An arginine on a loop stands out in this binding site, where it meets both the backbone and a tyrosine side chain of the starting binder. It belongs to the target, a DUF2795 domain-containing protein from Intrasporangiaceae, and the binder is a nanobody of 118 residues. Every structure and every change in binding described here is computed, not measured.

Target sequence: MTDEEVRRMTMVHPAPGTTGDRADGSLAADLADLRLVLADQSFPARQDDLIAACLGRGTPSRLCCRLAKLSREAVYDDLGQVLADVEAAALATG

Starting nanobody: EVQLVESGGGLVQPGGSLRLSCAASDYSVSIYLMGWYRQAPGKGREFVAAILWDGSTYYADSVKGRFTISRDNSKNTVYLQMNSLRAEDTAVYYCAADLSRDLYKRYWGQGTQVTVSS

Predicted complex (target, then binder):
């Protein structure tokens, strides 16, 4: 990663919900990546179990960011429920 | 390029405590995610704890209730308070930082040794 790429990336994504580009293809790609990363996740699972799994696999923090928007109180019975809530959270933030 | 400097490791008795520090240099913007990982001899590196830009924290099950991650944004420093240490906590502890959610590169420190032995 070059210094120029780091500077550009840090300027683009300072906090959740700050960009005007709301519905882009990155959501679909992130959902596909989460399905692969969490393919062997045991259920039922809480939000922090899912984030720990992503962090342990060294995945891009973008995936962890998606999971971080889920309710910490929620308990998921399967991966489909997780992905549905990730999608809903992304659409709600714009 | 960001550099991460860990400190605070050492030798401690079971049941003891240590506080690790990780200072991020050359970067004044909020770091997206900082975390602690550890690697025992002959094992892979495993996740310990993380703190995100919004202050939310996440822990591996093996350390929940015993370890606490915290951050001082004014110093770009992250801490790991380790209480009730056990022999299985013996490892080299690494600090890691993601500067942006869209980067595929995680930056690593050089590590600090924690040894829990009676």
């Amino acid at each position: 990663m070059t210094d120029e790429e780091v500077r550009r990336m840090t300027m683009v994504h300072p906090a959740p919900g700050t960009t005007g580009d709301r519905a882009d293809g990155s959501l679909a790609a992130d959902l596909a990546d989460l399905r692969l990363v969490l393919a062997d996740q045991s259920f039922p699972a809480r939000q922090d179990d899912l984030i720990a799994a992503c962090l342990g696999r060294g995945t891009p923090s973008r995936l962890c960011c998606r999971l971080a928007k889920l309710s910490r109180e929620a308990v998921y019975d399967d991966l489909g429920q997780v992905l549905a809530d990730v999608e809903a959270a992304a659409l709600a933030t714009g | 390029e960001v550099q991460l400097v860990e400190s605070g490791g050492g030798l401690v008795q079971p049941g003891g405590s240590l506080r690790l520090s990780c200072a991020a240099s050359d970067y004044s913007v909020s770091i997206y995610l900082m975390g602690w990982y550890r690697q025992a001899p002959g094992k892979g590196r495993e996740f310990v704890a993380a703190i995100l830009w919004d202050g939310s924290t996440y822990y591996a099950d093996s350390v929940k209730g015993r370890f606490t991650i915290s951050r001082d944004n004014s110093k770009n420093t992250v801490y790991l308070q380790m209480n009730s240490l056990r022999a299985e906590d013996t490892a080299v502890y690494y600090c890691a930082a993601d500067l942006s959610r869209d980067l595929y590169k995680r930056y690593w420190g050089q590590g600090t040794q924690v040894t829990v032995s009676s």

Numbering runs sequentially along each chain, with no antibody scheme. The arginine is the target's Arg72, which faces the binder's CDR2 loop together with Asp48 and Ile51. The binder's framework residues Tyr37 and Phe47 meet target Leu55, while CDR1 and CDR3 cover the target from Thr59 to Cys65. Each trial modifies the incumbent, meaning the best design so far, and is judged against it.

## Trial 1: S56K, Y59Q, Y104D

Consider S56K, Y59Q and Y104D. Binder Ser56 and Tyr59 only graze target Arg72 and Ala52, respectively, while Tyr104 rests on target Pro60 and hydrogen-bonds to Arg62. Predicted affinity is lowered, and the starting design stays. The variant has no reliable pose, so contacts cannot explain the loss.

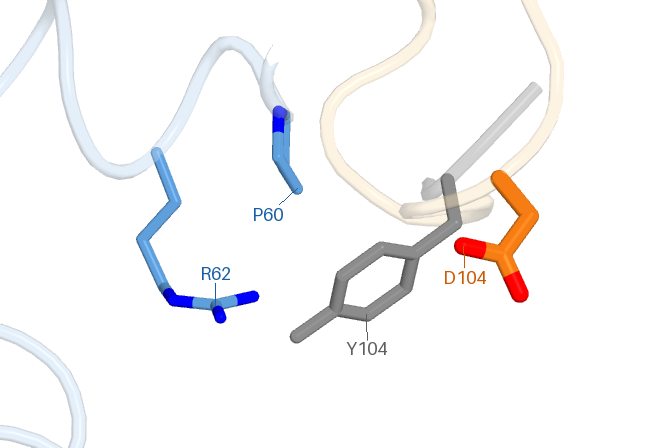
Y104D overlaid on the earlier pose, with the old side chain gray, the new one orange, and target Pro60 and Arg62 blue. Here and below, any dashes link polar atoms that lie close in one sampled model; the text follows the consensus of the predictions, so the two can differ.

## Trial 2: Y104D

Y104D now comes alone, replacing the tyrosine that touches target Pro60 and Arg62. With it introduced, predicted affinity rises, and the variant becomes the incumbent. The pose shifts, and Asp104 keeps the Pro60 contact without the hydrogen bond. A negative charge near Arg62 plausibly helps. The previous loss therefore seems to involve S56K, Y59Q or both.

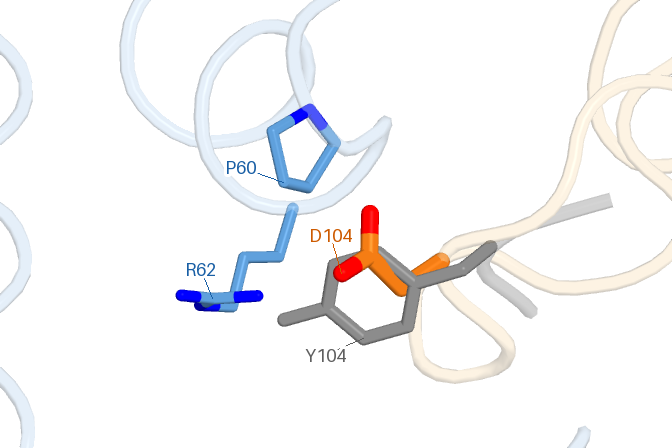
Y104D beside target Pro60 and Arg62.

## Trial 3: Y58L

Y58L replaces a CDR2 tyrosine that lies against target Asp48, Ile51 and Arg72 and hydrogen-bonds to the arginine. Note that predicted binding goes down sharply, so Tyr58 stays. No dependable pose emerges. Leucine is hydrophobic too, but probably cannot match the reach and flat face of the ring.

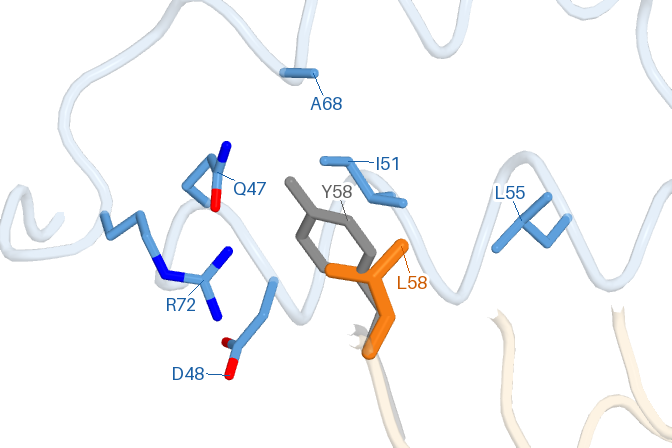
Y58L overlaid on the earlier pose, near target Asp48, Ile51 and Arg72.

## Trial 4: S56D, S100F

S56D and S100F replace serines that just brush target Arg72 and Ser61, respectively. The prediction flags this pair as probably much tighter than the incumbent, and both are carried forward.

Asp56 still only brushes Arg72, and Phe100 has no lasting target contact. However, the pose shifts and CDR3 changes its grip. Binder Arg101 releases target Ser61, Arg62 and Cys65, while binder Leu103 gains backbone-to-backbone hydrogen bonds with Ser61 and Arg62. The benefit may thus come indirectly through loop shape, though this trial cannot separate the substitutions.

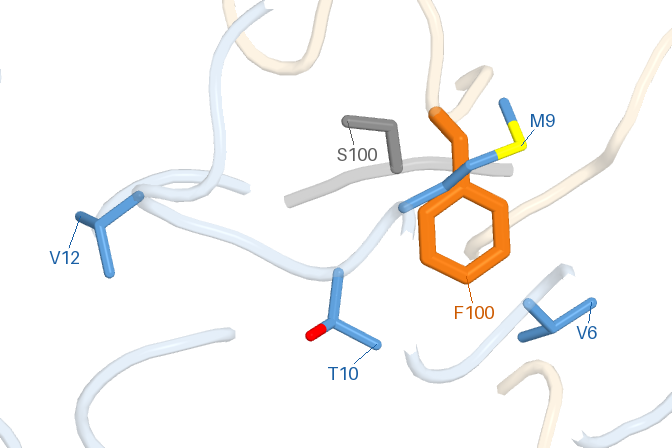
S100F with target Val6, Met9, Thr10 and Val12.

## Trial 5: D56E, R106S

D56E lengthens the acid grazing target Arg72, and R106S removes an arginine that hydrogen-bonds to the backbone of target Thr59. What this variant does to modelled binding is reduce it greatly, and it is dropped. Glu56 gains a salt bridge to Arg72, and binder Tyr32 a hydrogen bond to the Cys65 backbone. Yet in the shifted pose Ser106 has no stable contact, and binder Thr57 loses its backbone bond to Arg72. The losses apparently outweigh the gains.

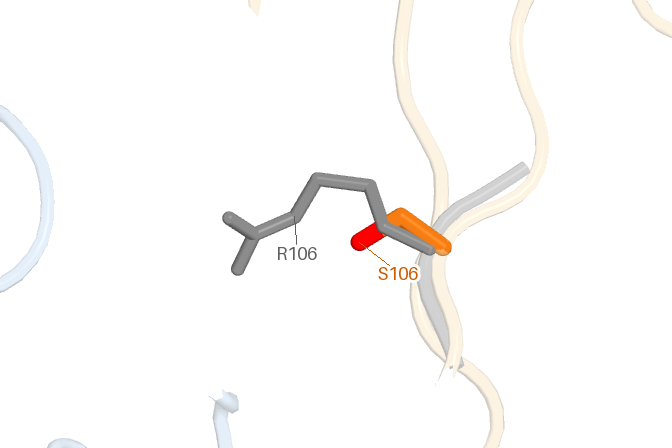
R106S, with the old binder overlaid on the new pose.

## Trial 6: A50S, D56Q, Y58R

A50S and D56Q alter residues in marginal contact with target Leu55 and Arg72, while Y58R replaces the ring on Asp48, Ile51 and Arg72. The combination seems to hurt predicted binding badly, and the incumbent stands. The binder cannot be placed with confidence. Losing the ring and putting a positive charge beside Arg72 is a plausible cause, though not an isolated one.

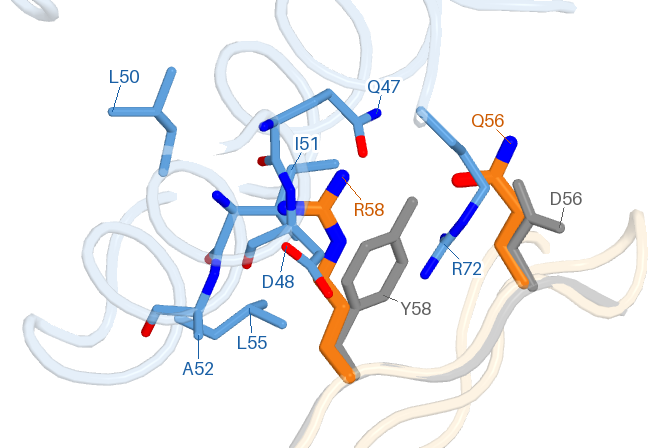
Y58R and D56Q overlaid on the earlier pose, near target Asp48, Ile51 and Arg72.

## Trial 7: Y32A, W53K, D56Y

Consider Y32A, W53K and D56Y. In CDR1, Tyr32 leans on target Ser61 and Cys65; in CDR2, Trp53 has no regular partner and Asp56 skims Arg72. Relative to the incumbent, expected affinity is greatly lowered, and nothing is kept. No trustworthy pose results. Alanine would give up most of the tyrosine's packing surface, but any of the three may contribute.

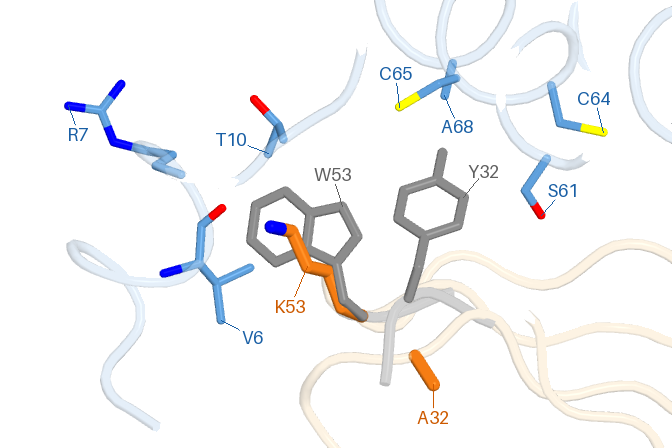
Y32A and W53K overlaid on the earlier pose, near target Ser61, Cys65 and Ala68.

## Trial 8: Y58V, L103Y

Y58V shrinks the residue on target Asp48, Ile51 and Arg72, and L103Y enlarges the one paired with the backbone of Ser61 and Arg62. With both introduced, computed affinity falls steeply, and the incumbent remains. Val58 no longer reaches Arg72, and Tyr103 moves to target Pro16. The shifted binder also loses Tyr37's hold on Leu55, although its Asp54 gains a salt bridge to Arg72. Disruption across several patches probably explains the fall.

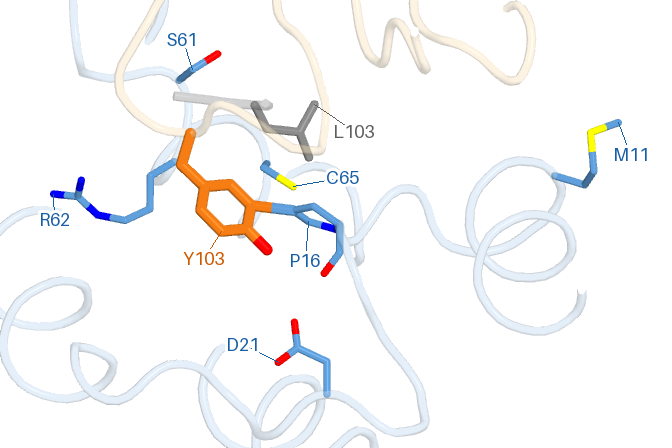
L103Y with target Pro16, Ser61, Arg62 and Cys65.

## Trial 9: D56Q, D98Q, D104F

D56Q, D98Q and D104F remove three binder acids. Asp56 hardly touches target Arg72, Asp98 hydrogen-bonds to Ser61, and Asp104 by now forms a salt bridge with Arg62. Predicted binding goes far down, so the acids stay. The pose is uncertain, but losing CDR3's polar partners for Ser61 and Arg62 is a reasonable explanation.

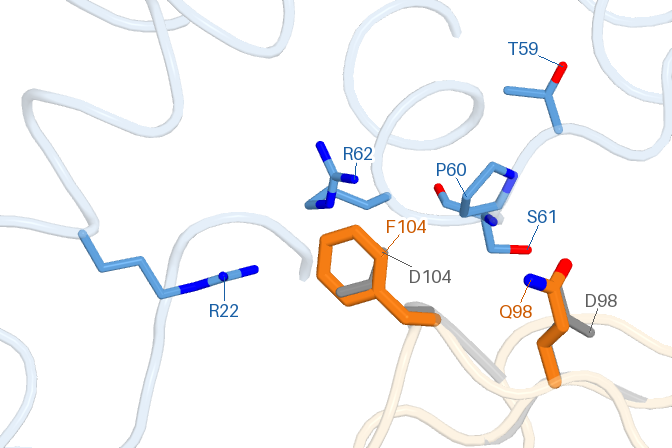
D104F and D98Q overlaid on the earlier pose, near target Pro60, Ser61 and Arg62.

## Trial 10: L103K

L103K replaces the leucine that nestles against target Ser61 and Arg62 and pairs with their backbone. The prediction flags it as probably much looser than the incumbent, which stands. Lys103 lies against target Pro60 instead, and binder Arg106 loses its bond to Thr59 as the pose moves. A side chain can evidently disturb backbone bonds, perhaps by changing how its loop sits.

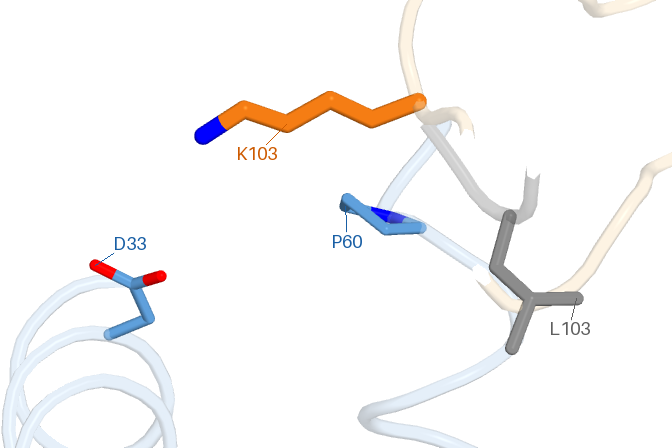
L103K near target Asp33 and Pro60, with the old binder overlaid on the new pose.

## Trial 11: L103F, D104L

L103F and D104L alter both the residue paired with target Ser61 and Arg62 and the acid bridging to Arg62. Their effect on modelled binding is to reduce it greatly, and neither is kept. No convincing pose is found. Leucine cannot form the salt bridge, and phenylalanine may fit the loop poorly, but their shares are unknown.

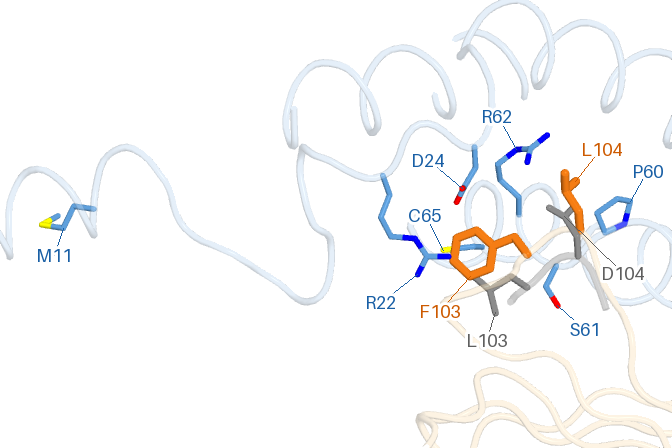
L103F and D104L with target Pro60, Ser61, Arg62 and Cys65.

## Trial 12: Y32P, F100Y, D104E

Y32P removes the ring on target Ser61 and Cys65, F100Y changes a residue without a fixed partner, and D104E lengthens the acid at Arg62. Together they seem to hurt predicted binding severely, and they are discarded. Glu104 keeps the salt bridge and Tyr100 grazes target Met9 and Met11, but Pro32 makes no lasting contact. The pose shifts, breaking the bonds from binder Leu103 to Arg62 and from Arg106 to Thr59. The salt bridge alone appears unable to secure this patch.

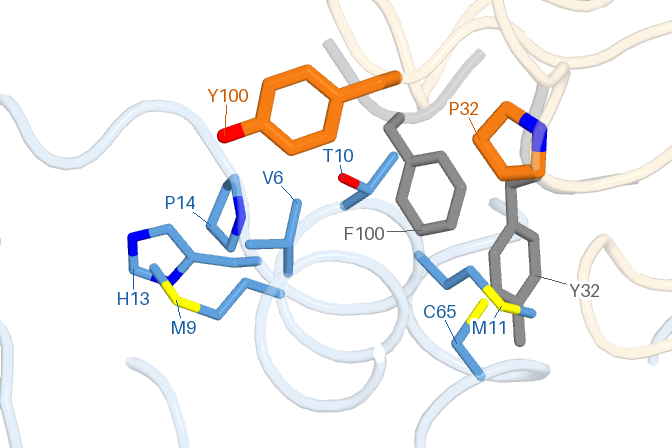
F100Y and Y32P with target Met9, Met11 and Cys65.

## Trial 13: Y58P, L103V

Consider Y58P and L103V, which replace the ring on target Asp48, Ile51 and Arg72 and the leucine on Ser61 and Arg62. Predicted affinity is much lowered, and the incumbent holds. Pro58 touches only Ile51 and Ala52, and Val103 keeps the backbone bond to Ser61 but not to Arg62. In the shifted pose, binder Tyr32 gains a bond to Cys65 while Thr57 loses its bond to Arg72. A weaker hold on both target arginines is the likely cost.

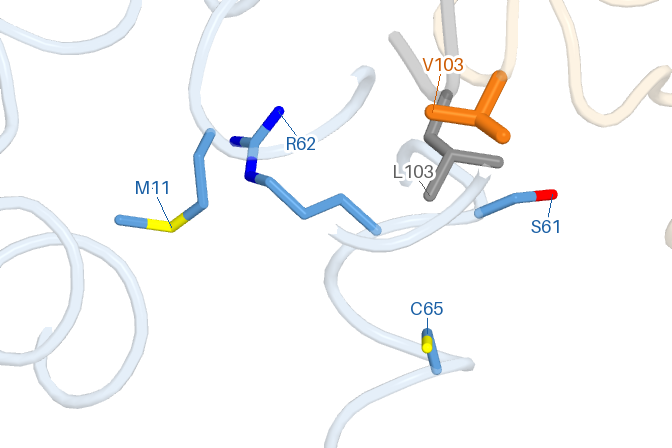
L103V with target Met11, Ser61, Arg62 and Cys65.

## Trial 14: W53D, T57S, L103K

W53D replaces a tryptophan with no consistent target contact, T57S a threonine whose backbone bonds to target Arg72, and L103K the leucine on Ser61 and Arg62. With these introduced, predicted affinity rises, and all three enter the incumbent.

The pose adjusts, and Ser57 preserves the bond to Arg72. Lys103 now keeps both backbone bonds and also lies against Cys65. Since L103K alone is strongly unfavorable in trial 10, one or both CDR2 substitutions presumably allow a pose that accommodates it. The value of a substitution can depend on its company.

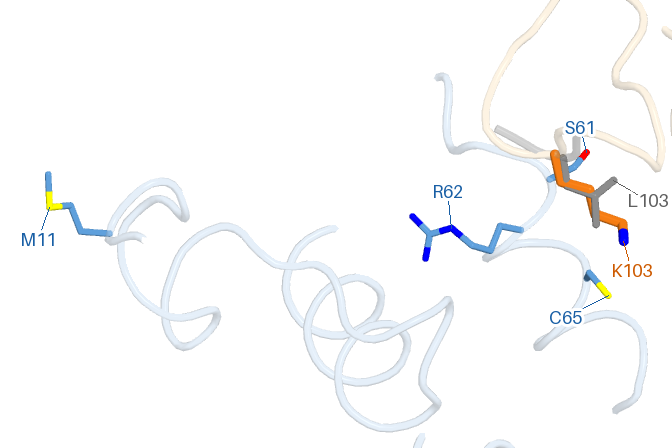
L103K with target Met11, Ser61, Arg62 and Cys65.

## Trial 15: D56E, Y58F, R106F

D56E extends the acid skimming target Arg72, Y58F removes the hydroxyl from the tyrosine bonded to that arginine, and R106F replaces the partner of Thr59. Note that computed binding goes down heavily, leaving the incumbent in place. With no reliable pose, the cause is open. Trial 5 also combines D56E with loss of Arg106, so the missing hydroxyl need not be responsible.

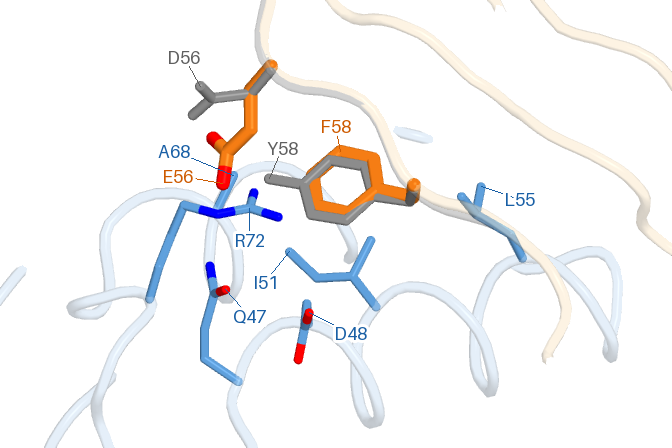
Y58F and D56E overlaid on the earlier pose, near target Asp48, Ile51 and Arg72.

## Trial 16: S28T, F100S

S28T and F100S change two binder residues that have no persistent contact with the target. The pair is flagged in prediction as probably looser than the incumbent, and is not kept. Ser100 brushes target Ser61, binder Lys103 loses its backbone bonds, and Arg101 returns to target Arg62 and Cys65. This largely reverses the exchange in trial 4, suggesting that Phe100 shapes CDR3, although a role for S28T is not excluded.

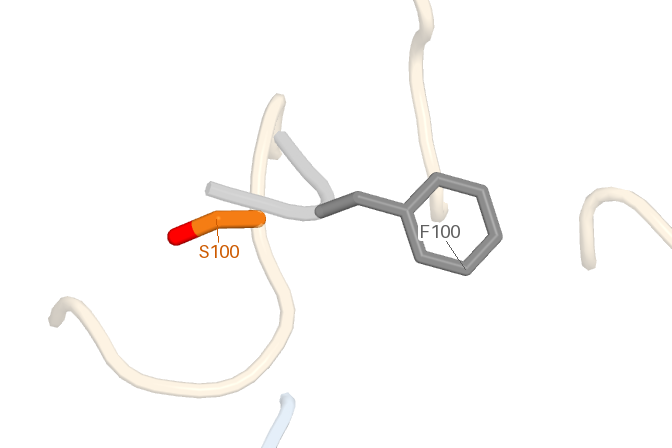
F100S in close-up.

## Trial 17: Y32W, Y58Q

Y32W enlarges the ring on target Ser61 and Cys65, and Y58Q removes the ring on Asp48, Ile51 and Arg72. What the variant does to expected binding is reduce it drastically, so both tyrosines stay. Its placement is unresolved. Tryptophan may crowd its patch, and glutamine may offer too little packing surface.

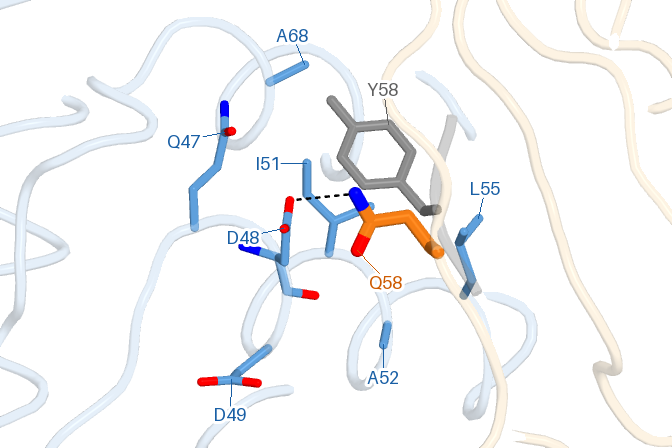
Y58Q with target Asp48, Ile51, Ala52 and Leu55.

## Trial 18: L52I

L52I moves the branch point of a CDR2 side chain that scarcely touches target Ala68. It seems not to matter for predicted binding, and the incumbent is retained. Ile52 is equally peripheral. Binder Tyr58 loses its hydrogen bond to Arg72, which suggests that its packing matters more than that bond.

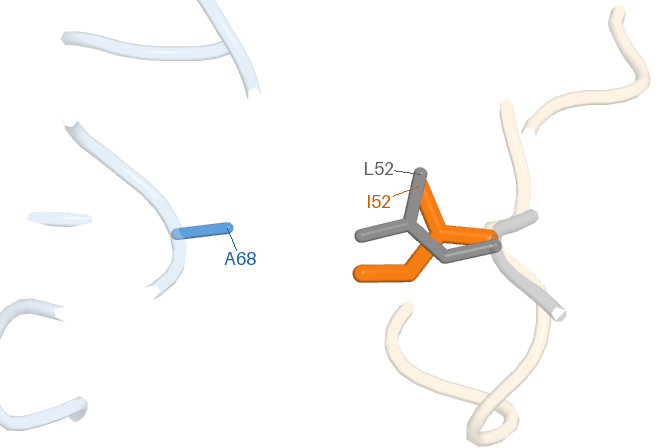
L52I beside target Ala68.

## Trial 19: D56S

Consider D56S, which restores serine where aspartate grazes target Arg72. Predicted affinity is neither appreciably raised nor lowered, and Asp56 stays. Serine makes the same faint contact, and Tyr58 again loses its hydrogen bond at no evident cost. Asp56 looks dispensable here, pointing to S100F as the likelier source of the gain in trial 4.

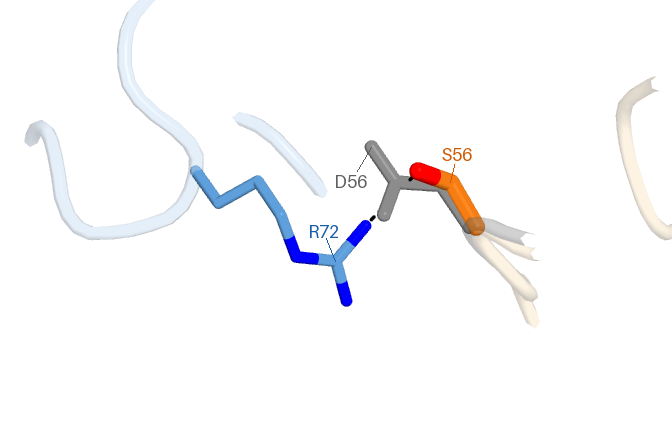
D56S beside target Arg72, with the old binder overlaid on the new pose.

## The resulting design

The best design overall is the incumbent from trial 14, carrying W53D, S56D, T57S, S100F, L103K and Y104D. It is predicted to bind far better than the start, with a confidently modelled interface.

Final sequence: EVQLVESGGGLVQPGGSLRLSCAASDYSVSIYLMGWYRQAPGKGREFVAAILDDGDSYYADSVKGRFTISRDNSKNTVYLQMNSLRAEDTAVYYCAADLFRDKDKRYWGQGTQVTVSS

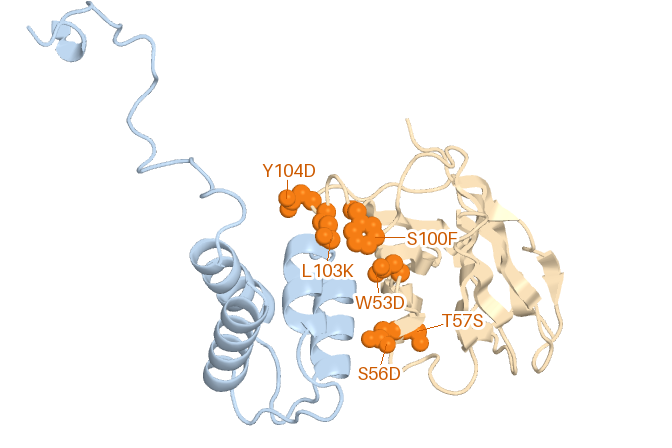
The whole final complex, with the target pale blue, the binder pale orange and the side chains that differ from the start as orange spheres.

The predictions favor tyrosine at binder position 58, lying across target Asp48, Ile51 and Arg72, beside a serine or threonine at 57 whose backbone bonds to Arg72. Framework Tyr37 and Phe47 cover target Leu55, and Lys64 pairs with target Asp49, though none of these three is tested.

Along the target's Thr59 to Cys65, the favored binder offers Tyr32 for packing, Asp98 for Ser61, an acid at 104 for Arg62, and Arg106 for the Thr59 backbone. Of these, only position 104 is tested alone. The backbone at binder position 103 should pair with Ser61 and Arg62, apparently helped by Phe100. Leucine serves there, while lysine is favored only alongside W53D and T57S.

The predictions argue against non-aromatic residues at 58 and, less directly, against rings at 103 or removing CDR3's polar contacts. The modest changes tried alone at 52 and 56 make little difference. Above all, they favor keeping the Tyr58 packing and the CDR3 backbone pairing intact together.